Researcher: The target is a bacterial DUF1330 domain-containing protein: MGRMTGSEVRMPGALFMSQETHRYEILIGMRVDDEDGYKRYRAGMTPILESMGGSFRYDMRVSELLKGEATDPFNRLFLMSFPDQATSERFFSDPGYQAVKRAHFVDSVRSYTEIARI

The starting design is a 68-residue minibinder: PSKEELEELLQFLEDNRNEYTDEVREETIRFFEELGLEELASIVARVEYNRDLVDLLIKIVEFMVKQQ

Folding the sequences together gives this model.
Amino acid sequence: MGRMTGSEVRMPGALFMSQETHRYEILIGMRVDDEDGYKRYRAGMTPILESMGGSFRYDMRVSELLKGEATDPFNRLFLMSFPDQATSERFFSDPGYQAVKRAHFVDSVRSYTEIARI
Amino acid sequence: PSKEELEELLQFLEDNRNEYTDEVREETIRFFEELGLEELASIVARVEYNRDLVDLLIKIVEFMVKQQ
Repeated sequence: MGRMTGSEVRMPGALFMSQETHRYEILIGMRVDDEDGYKRYRAGMTPILESMGGSFRYDMRVSELLKGEATDPFNRLFLMSFPDQATSERFFSDPGYQAVKRAHFVDSVRSYTEIARI
Repeated sequence: PSKEELEELLQFLEDNRNEYTDEVREETIRFFEELGLEELASIVARVEYNRDLVDLLIKIVEFMVKQQ
């Protein structure tokens, strides 16, 4: 199953579109408190995300070396990448995703912030 | 920040995109701070300064330029 192979081979000039196609990406900063619960969340949601052409990008751990006051200290930073906005809306509304979120995300993540939509 | 300020930051990031020294990291932090982008400055201060971080920063700033 290569999602990119089907559409690009059928279109005249498809190579130009692949370089011009803009994905819908959401930059998220997150404070994870229960690492094991979060791993279960990722294990449950990632297949659903990938089935819709989504992925994680720039998945980073963030150190706590900053001095001074931390009003919203996140410890994870990543992009969620989708083919388009409609797909992101479908993913977050997906009943399977919602079930995984209720089961593992709510108790594992203290807070999160959508820093930017890119 | 103004579009011109963001373009200057973008040019700086692109000019130094293959240089992962403490000096470039510190200048990057200062540039983000000067533009009032404190969350991003904090990210640069707390994440390993490598190709992945720099590529992410360029993508973010490119987007900001386009939104002006």

How does it sit on the target?

Modeller: It is a helical design with no reliably predicted placement, so its contacts cannot be assigned. All structures and outcomes here are computed predictions, plausible but unverified by measurement.

Researcher: Take that start as the running best. Is the mutant with I43->K in binder helix 3 and L53->G in helix 4 going to bind the target worse?

Modeller: Yes, it is predicted to bind worse, and its placement stays uncertain. Losing two hydrophobic side chains and putting flexible glycine in a helix may both cost something.

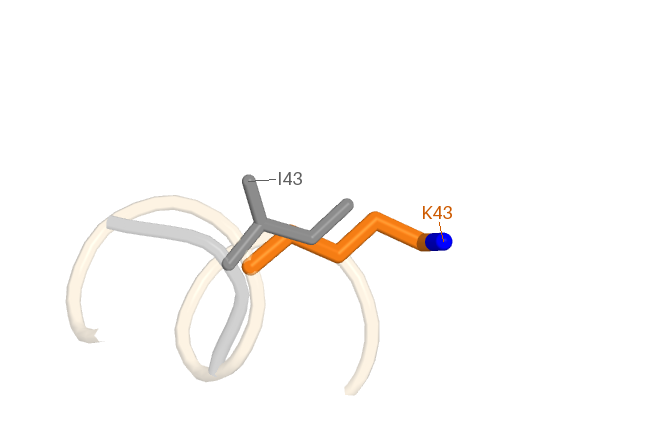
I43->K with the old binder overlaid on the new pose, old side chain gray and new orange, and no target residue (otherwise blue) near enough to draw. Throughout, dashed lines are the polar contacts of just the one model drawn; the text follows the consensus of the predictions, so the two can differ.

Researcher: True or false: with E39->F in helix 3, plus D52->R and L56->A in helix 4, the mutant binds less tightly than the running best.

Modeller: True, its predicted binding is weaker. No dependable contacts emerge to explain why.

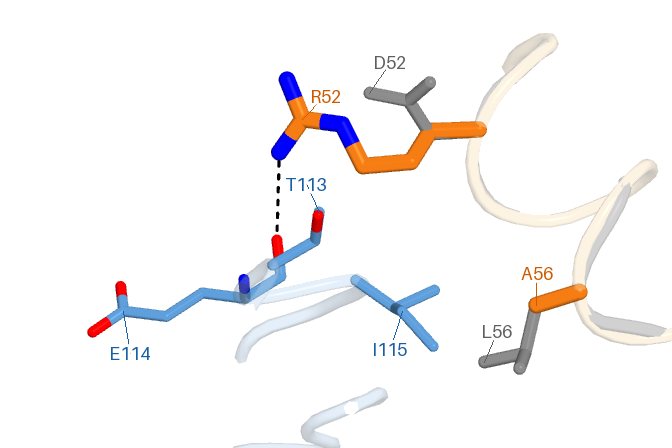
L56->A and D52->R near target T113, E114 and I115, with the old binder overlaid.

Researcher: Is it correct to say that E39->W, L56->E and, further along helix 4, F63->M together outperform the running best?

Modeller: Incorrect; the mutant is predicted to underperform. Its placement is unresolved, and no single swap can be blamed.

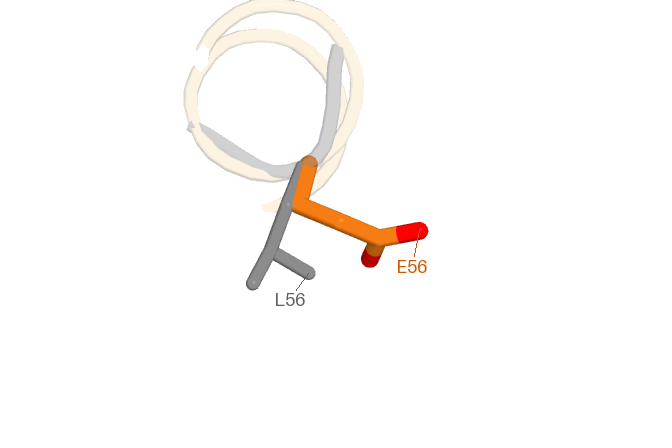
L56->E, with the old binder overlaid and no target residue close enough to draw.

Researcher: If we make R46->Y in helix 3, with L56->V and F63->L, do we lose affinity?

Modeller: Yes, computed affinity falls. Both helix 4 positions stay hydrophobic while shrinking, but without a settled interface the cause is unclear.

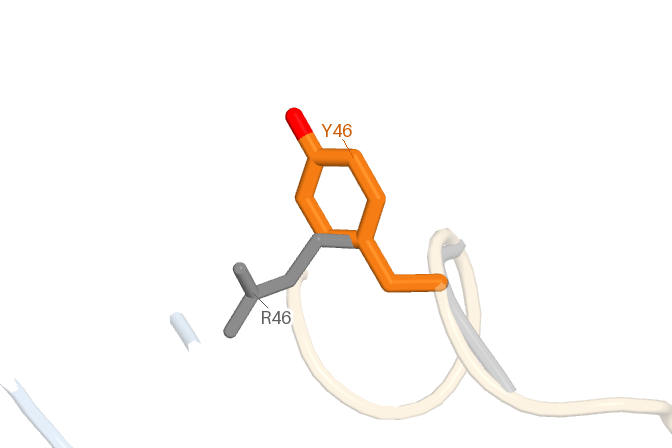
R46->Y, with the old binder overlaid and no target residue within drawing range.

Researcher: Would ordering L56->F with F63->I give me a better binder than I have now?

Modeller: No, a worse one is expected. This effectively moves an aromatic ring along helix 4, and the binder still finds no clear seat.

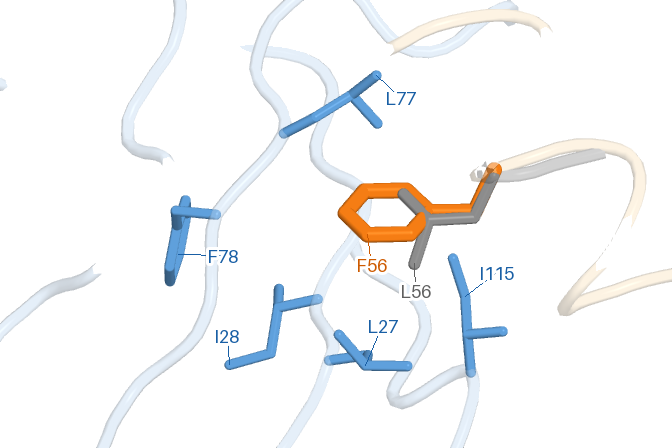
L56->F near target L27, I28, L77, F78 and I115, with the old binder overlaid.

Researcher: Is the S42->A mutant, changed in helix 3, going to bind worse?

Modeller: No, about equally in the prediction. Removing the hydroxyl leaves the placement unresolved, and the start remains the running best.

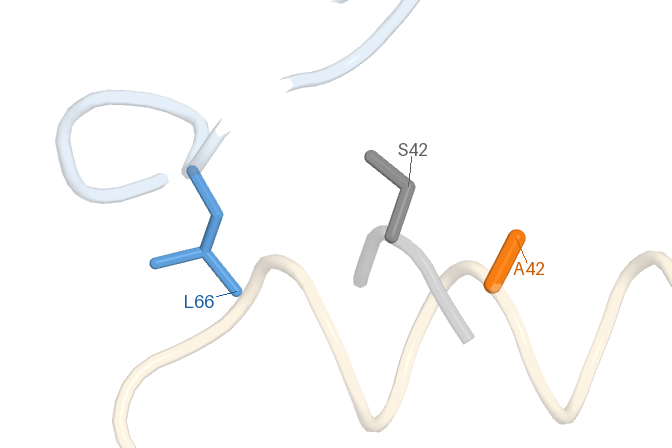
S42->A beside target L66.

Researcher: True or false: the mutant with E39->L and F63->H binds less tightly than the running best.

Modeller: False; it is predicted to bind more tightly and becomes the running best. It now has a defined pose. Binder L39 rests against target D72, F74 and I115, while binder H63 hydrogen-bonds to the backbone of target R117 and touches I118. Leucine plausibly suits that partly hydrophobic patch better than a glutamate repelled by D72, and histidine adds a polar anchor, though their contributions cannot be separated here.

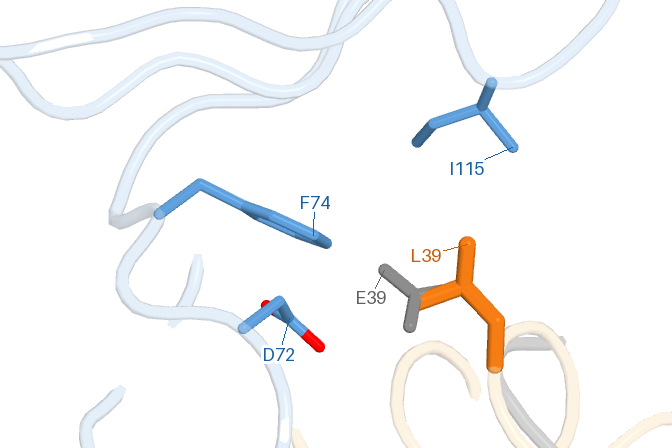
E39->L with target D72, F74 and I115.

Researcher: In that pose, binder L53 touches target M60, binder L56 meets target L27, Y58 and M60, and H63 holds the target backbone. Is it correct that L53->I, L56->E and H63->W together outperform the running best?

Modeller: Incorrect; modelled binding is far worse, and the pose becomes uncertain. Glutamate probably pays heavily for putting a charge among hydrophobic side chains, and bulky tryptophan may not reproduce histidine's hydrogen bond.

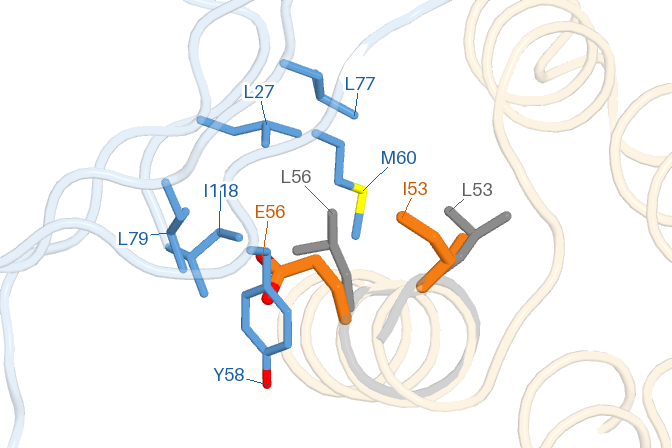
L56->E and L53->I laid onto the earlier pose, with target L27, Y58, M60, L77, L79 and I118.

Researcher: Binder R46 touches target V62 and L65, hydrogen-bonds with S63 and F74, and forms a salt bridge with D72. Binder K59 pairs with target E25, lies against L79 and I118, and sits near the like-charged R57. If we make R46->G and K59->L, plus L39->M at the target's F74 patch, do we lose affinity?

Modeller: No, predicted affinity is roughly kept, and the running best stays. Binder G46 retains only a backbone-to-backbone hydrogen bond with target S63. Binder M39 keeps target F74, binder L59 keeps target I118, and binder V47 loses target M60. The salt bridges may matter less than they appear to, unless the swaps offset one another.

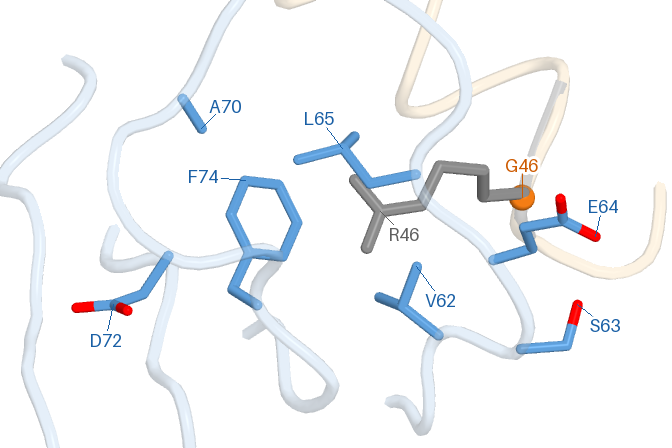
R46->G with target V62, S63, L65, D72 and F74.

Researcher: Binder V47, in the loop between helices 3 and 4, lies against target M60 and V62. Would ordering V47->D with H63->M, replacing the partner of target R117, give me a better binder?

Modeller: No, a far worse one is predicted, with no trustworthy placement. Aspartate likely suits those nonpolar neighbours poorly, and methionine cannot replace histidine's hydrogen bond. Either could account for the drop.

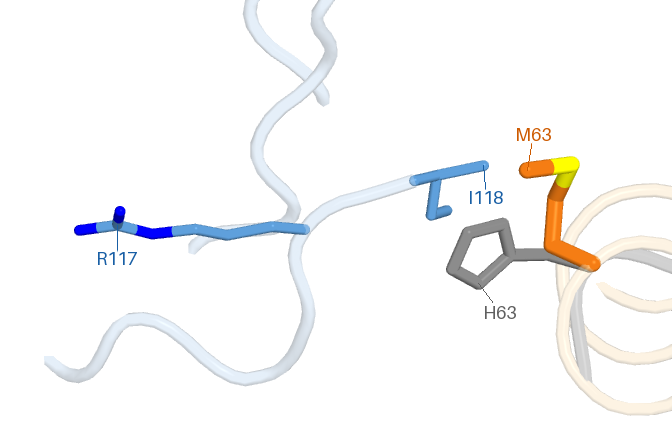
H63->M laid onto the earlier pose, with target R117 and I118.

Researcher: Binder L39 and R46 both contact target D72 and F74. Is the mutant with L39->E and R46->S going to bind worse?

Modeller: Yes, worse by prediction, and its pose is unclear. Since an earlier mutant tolerates glycine at 46, suspicion falls on returning a negative charge near target D72, though neither swap is isolated.

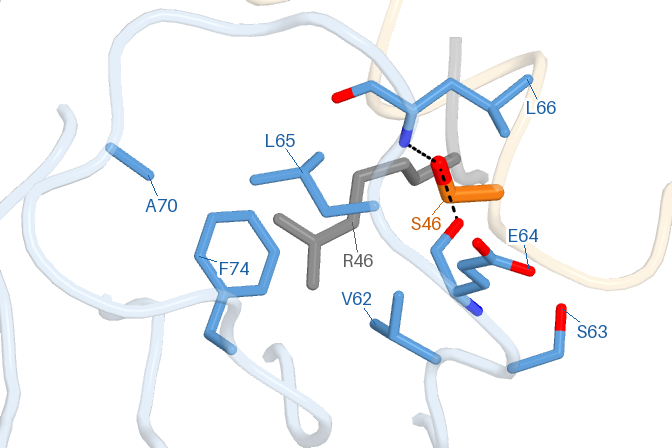
R46->S with target V62, S63, E64, L65 and F74.

Researcher: True or false: L56->I alone, at the contact with target L27, Y58 and M60, makes binding less tight.

Modeller: True, computed binding weakens, and the placement is no longer reliable. Isoleucine matches leucine in size but branches nearer the backbone, so shape or helix preference probably matters here as well as hydrophobicity.

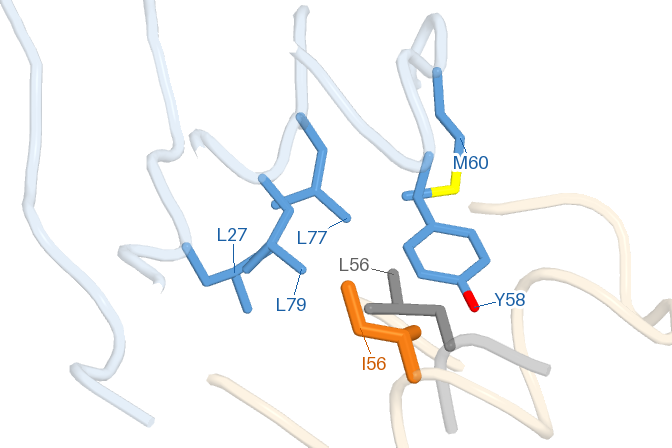
L56->I with target L27, Y58, M60, L77 and L79.

Researcher: Binder P1, at the chain's tip, has no lasting target contact, while V47 meets target M60 and V62. Is it correct that P1->R with V47->N outperforms the running best?

Modeller: Incorrect; it is expected to bind far worse and has no settled pose. V47->N is the likelier cause. Both polar replacements there accompany large losses, although each comes with another swap.

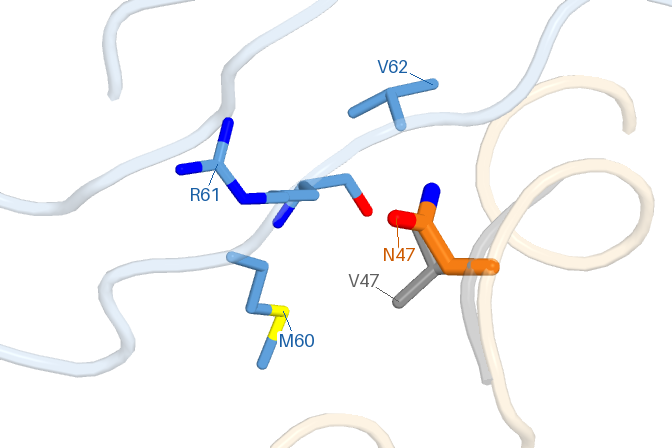
V47->N laid onto the earlier pose, with target M60, R61 and V62.

Researcher: Binder L39 touches target D72, F74 and I115, its helix neighbour L40 makes no consistent contact, and binder K59 pairs with target E25. If we make L39->V, L40->Y and K59->Y, do we lose affinity?

Modeller: No, we gain a great deal of predicted affinity, and this becomes the running best. Binder V39 and Y40 both touch target I115. Binder Y59 hydrogen-bonds to target E25 and R57 and lies against them, L79 and I118. Binder L56 and I60 lose contact with target L27. Either tyrosine could be adding useful surface, but this mutant alone cannot assign the credit.

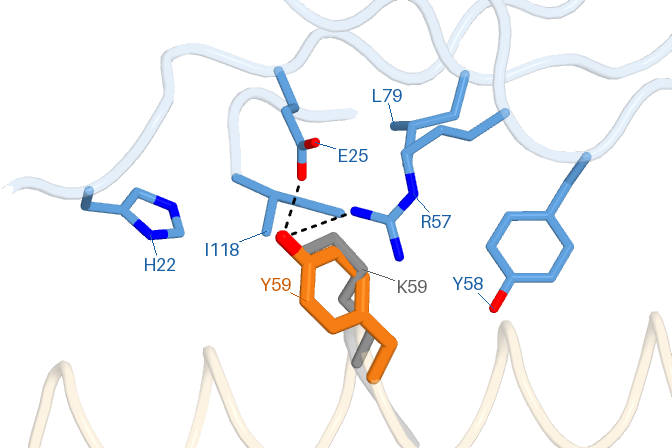
K59->Y with target E25, R57, Y58, L79 and I118.

Researcher: In helix 3, binder I43 now rests on target F74 and L77, and binder A45 grazes target L66. Binder R46 touches target V62 and hydrogen-bonds with S63 and F74. Would ordering I43->A, A45->L and R46->A give me a better binder?

Modeller: No, a far worse one in the prediction, without a dependable pose. Given the earlier tolerance of glycine at 46, lost isoleucine packing or crowding by the new leucine seems more likely than the missing arginine.

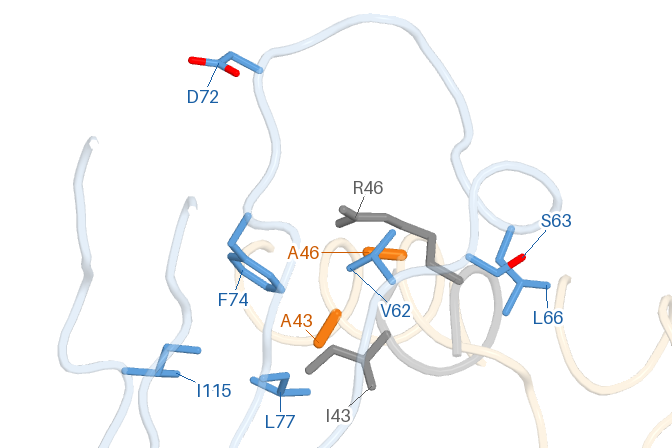
R46->A and I43->A with target V62, S63, L66, F74 and L77.

Researcher: Binder Y59 hydrogen-bonds to target E25 and R57. Is the Y59->K mutant going to bind worse?

Modeller: No, it is predicted to bind better and becomes the running best. Binder K59 regains its salt bridge with target E25 and touches L79 and I118, while binder L56 recovers target L27. Those contacts may outweigh the nearby positive charge of target R57. This also places the earlier gain with L39->V and L40->Y as a pair.

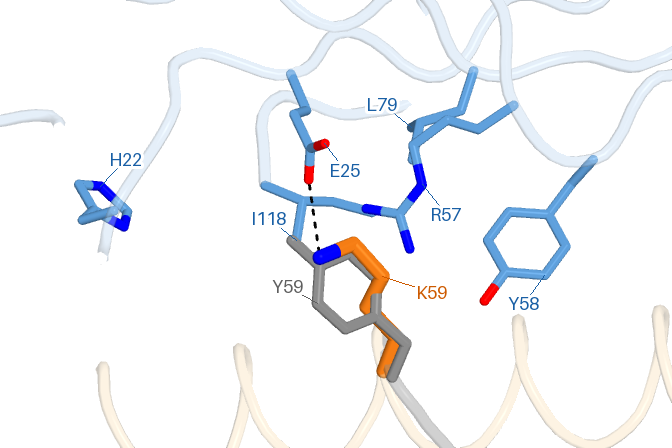
Y59->K with target E25, R57, Y58, L79 and I118.

Researcher: Binder H63 still bonds to the backbone of target R117 and touches I118. True or false: the H63->L mutant binds less tightly than the running best.

Modeller: True, modelled binding is far weaker. Binder L63 keeps the contact with target I118 but loses the hydrogen bond, and binder K59 slips off target L79. This single swap suggests that hydrophobic contact cannot replace histidine's polar anchor.

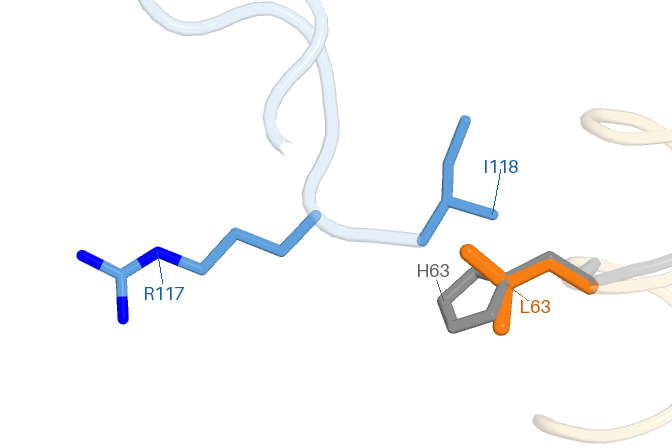
H63->L near target R117 and I118, with the old binder overlaid.

Researcher: Which design is best overall?

Modeller: The one carrying E39->V, L40->Y and F63->H relative to the start. It is predicted to bind far better than the start, with a confidently modelled interface.

Its sequence is: PSKEELEELLQFLEDNRNEYTDEVREETIRFFEELGLEVYASIVARVEYNRDLVDLLIKIVEHMVKQQ

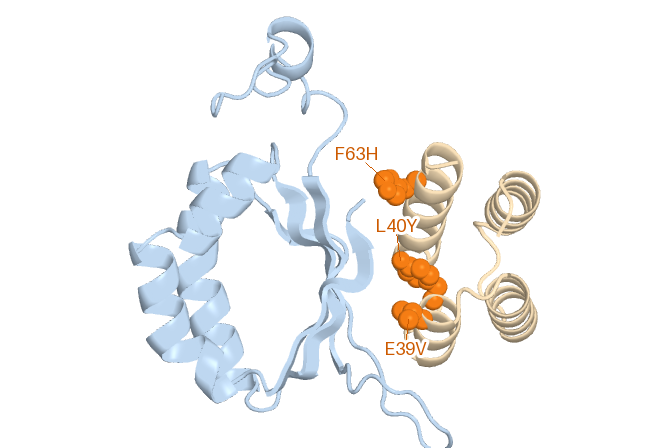
The whole final complex, target pale blue and binder pale orange, with side chains that differ from the start as orange spheres.

Researcher: What does this target want from a binder?

Modeller: The predictions favor hydrophobic coverage of its strands and adjoining loops, supported by well-placed polar contacts. Single swaps give the clearest evidence, all on binder helix 4: histidine at 63 for the backbone of target R117, leucine over isoleucine at 56 for target L27, Y58 and M60, and lysine over tyrosine at 59 beside target E25.

On helix 3 they favor V39 and Y40 together, with the tyrosine against target I115. Combined swaps suggest, less firmly, keeping binder I43 on target L77, binder V47 on target M60 and V62, and binder L53 on target M60. Binder R46 reaches target S63 and D72, though its side chain appears dispensable in one combination.

The predictions argue against acidic residues at binder 39 and 56, polar ones at 47, and a purely hydrophobic side chain at 63.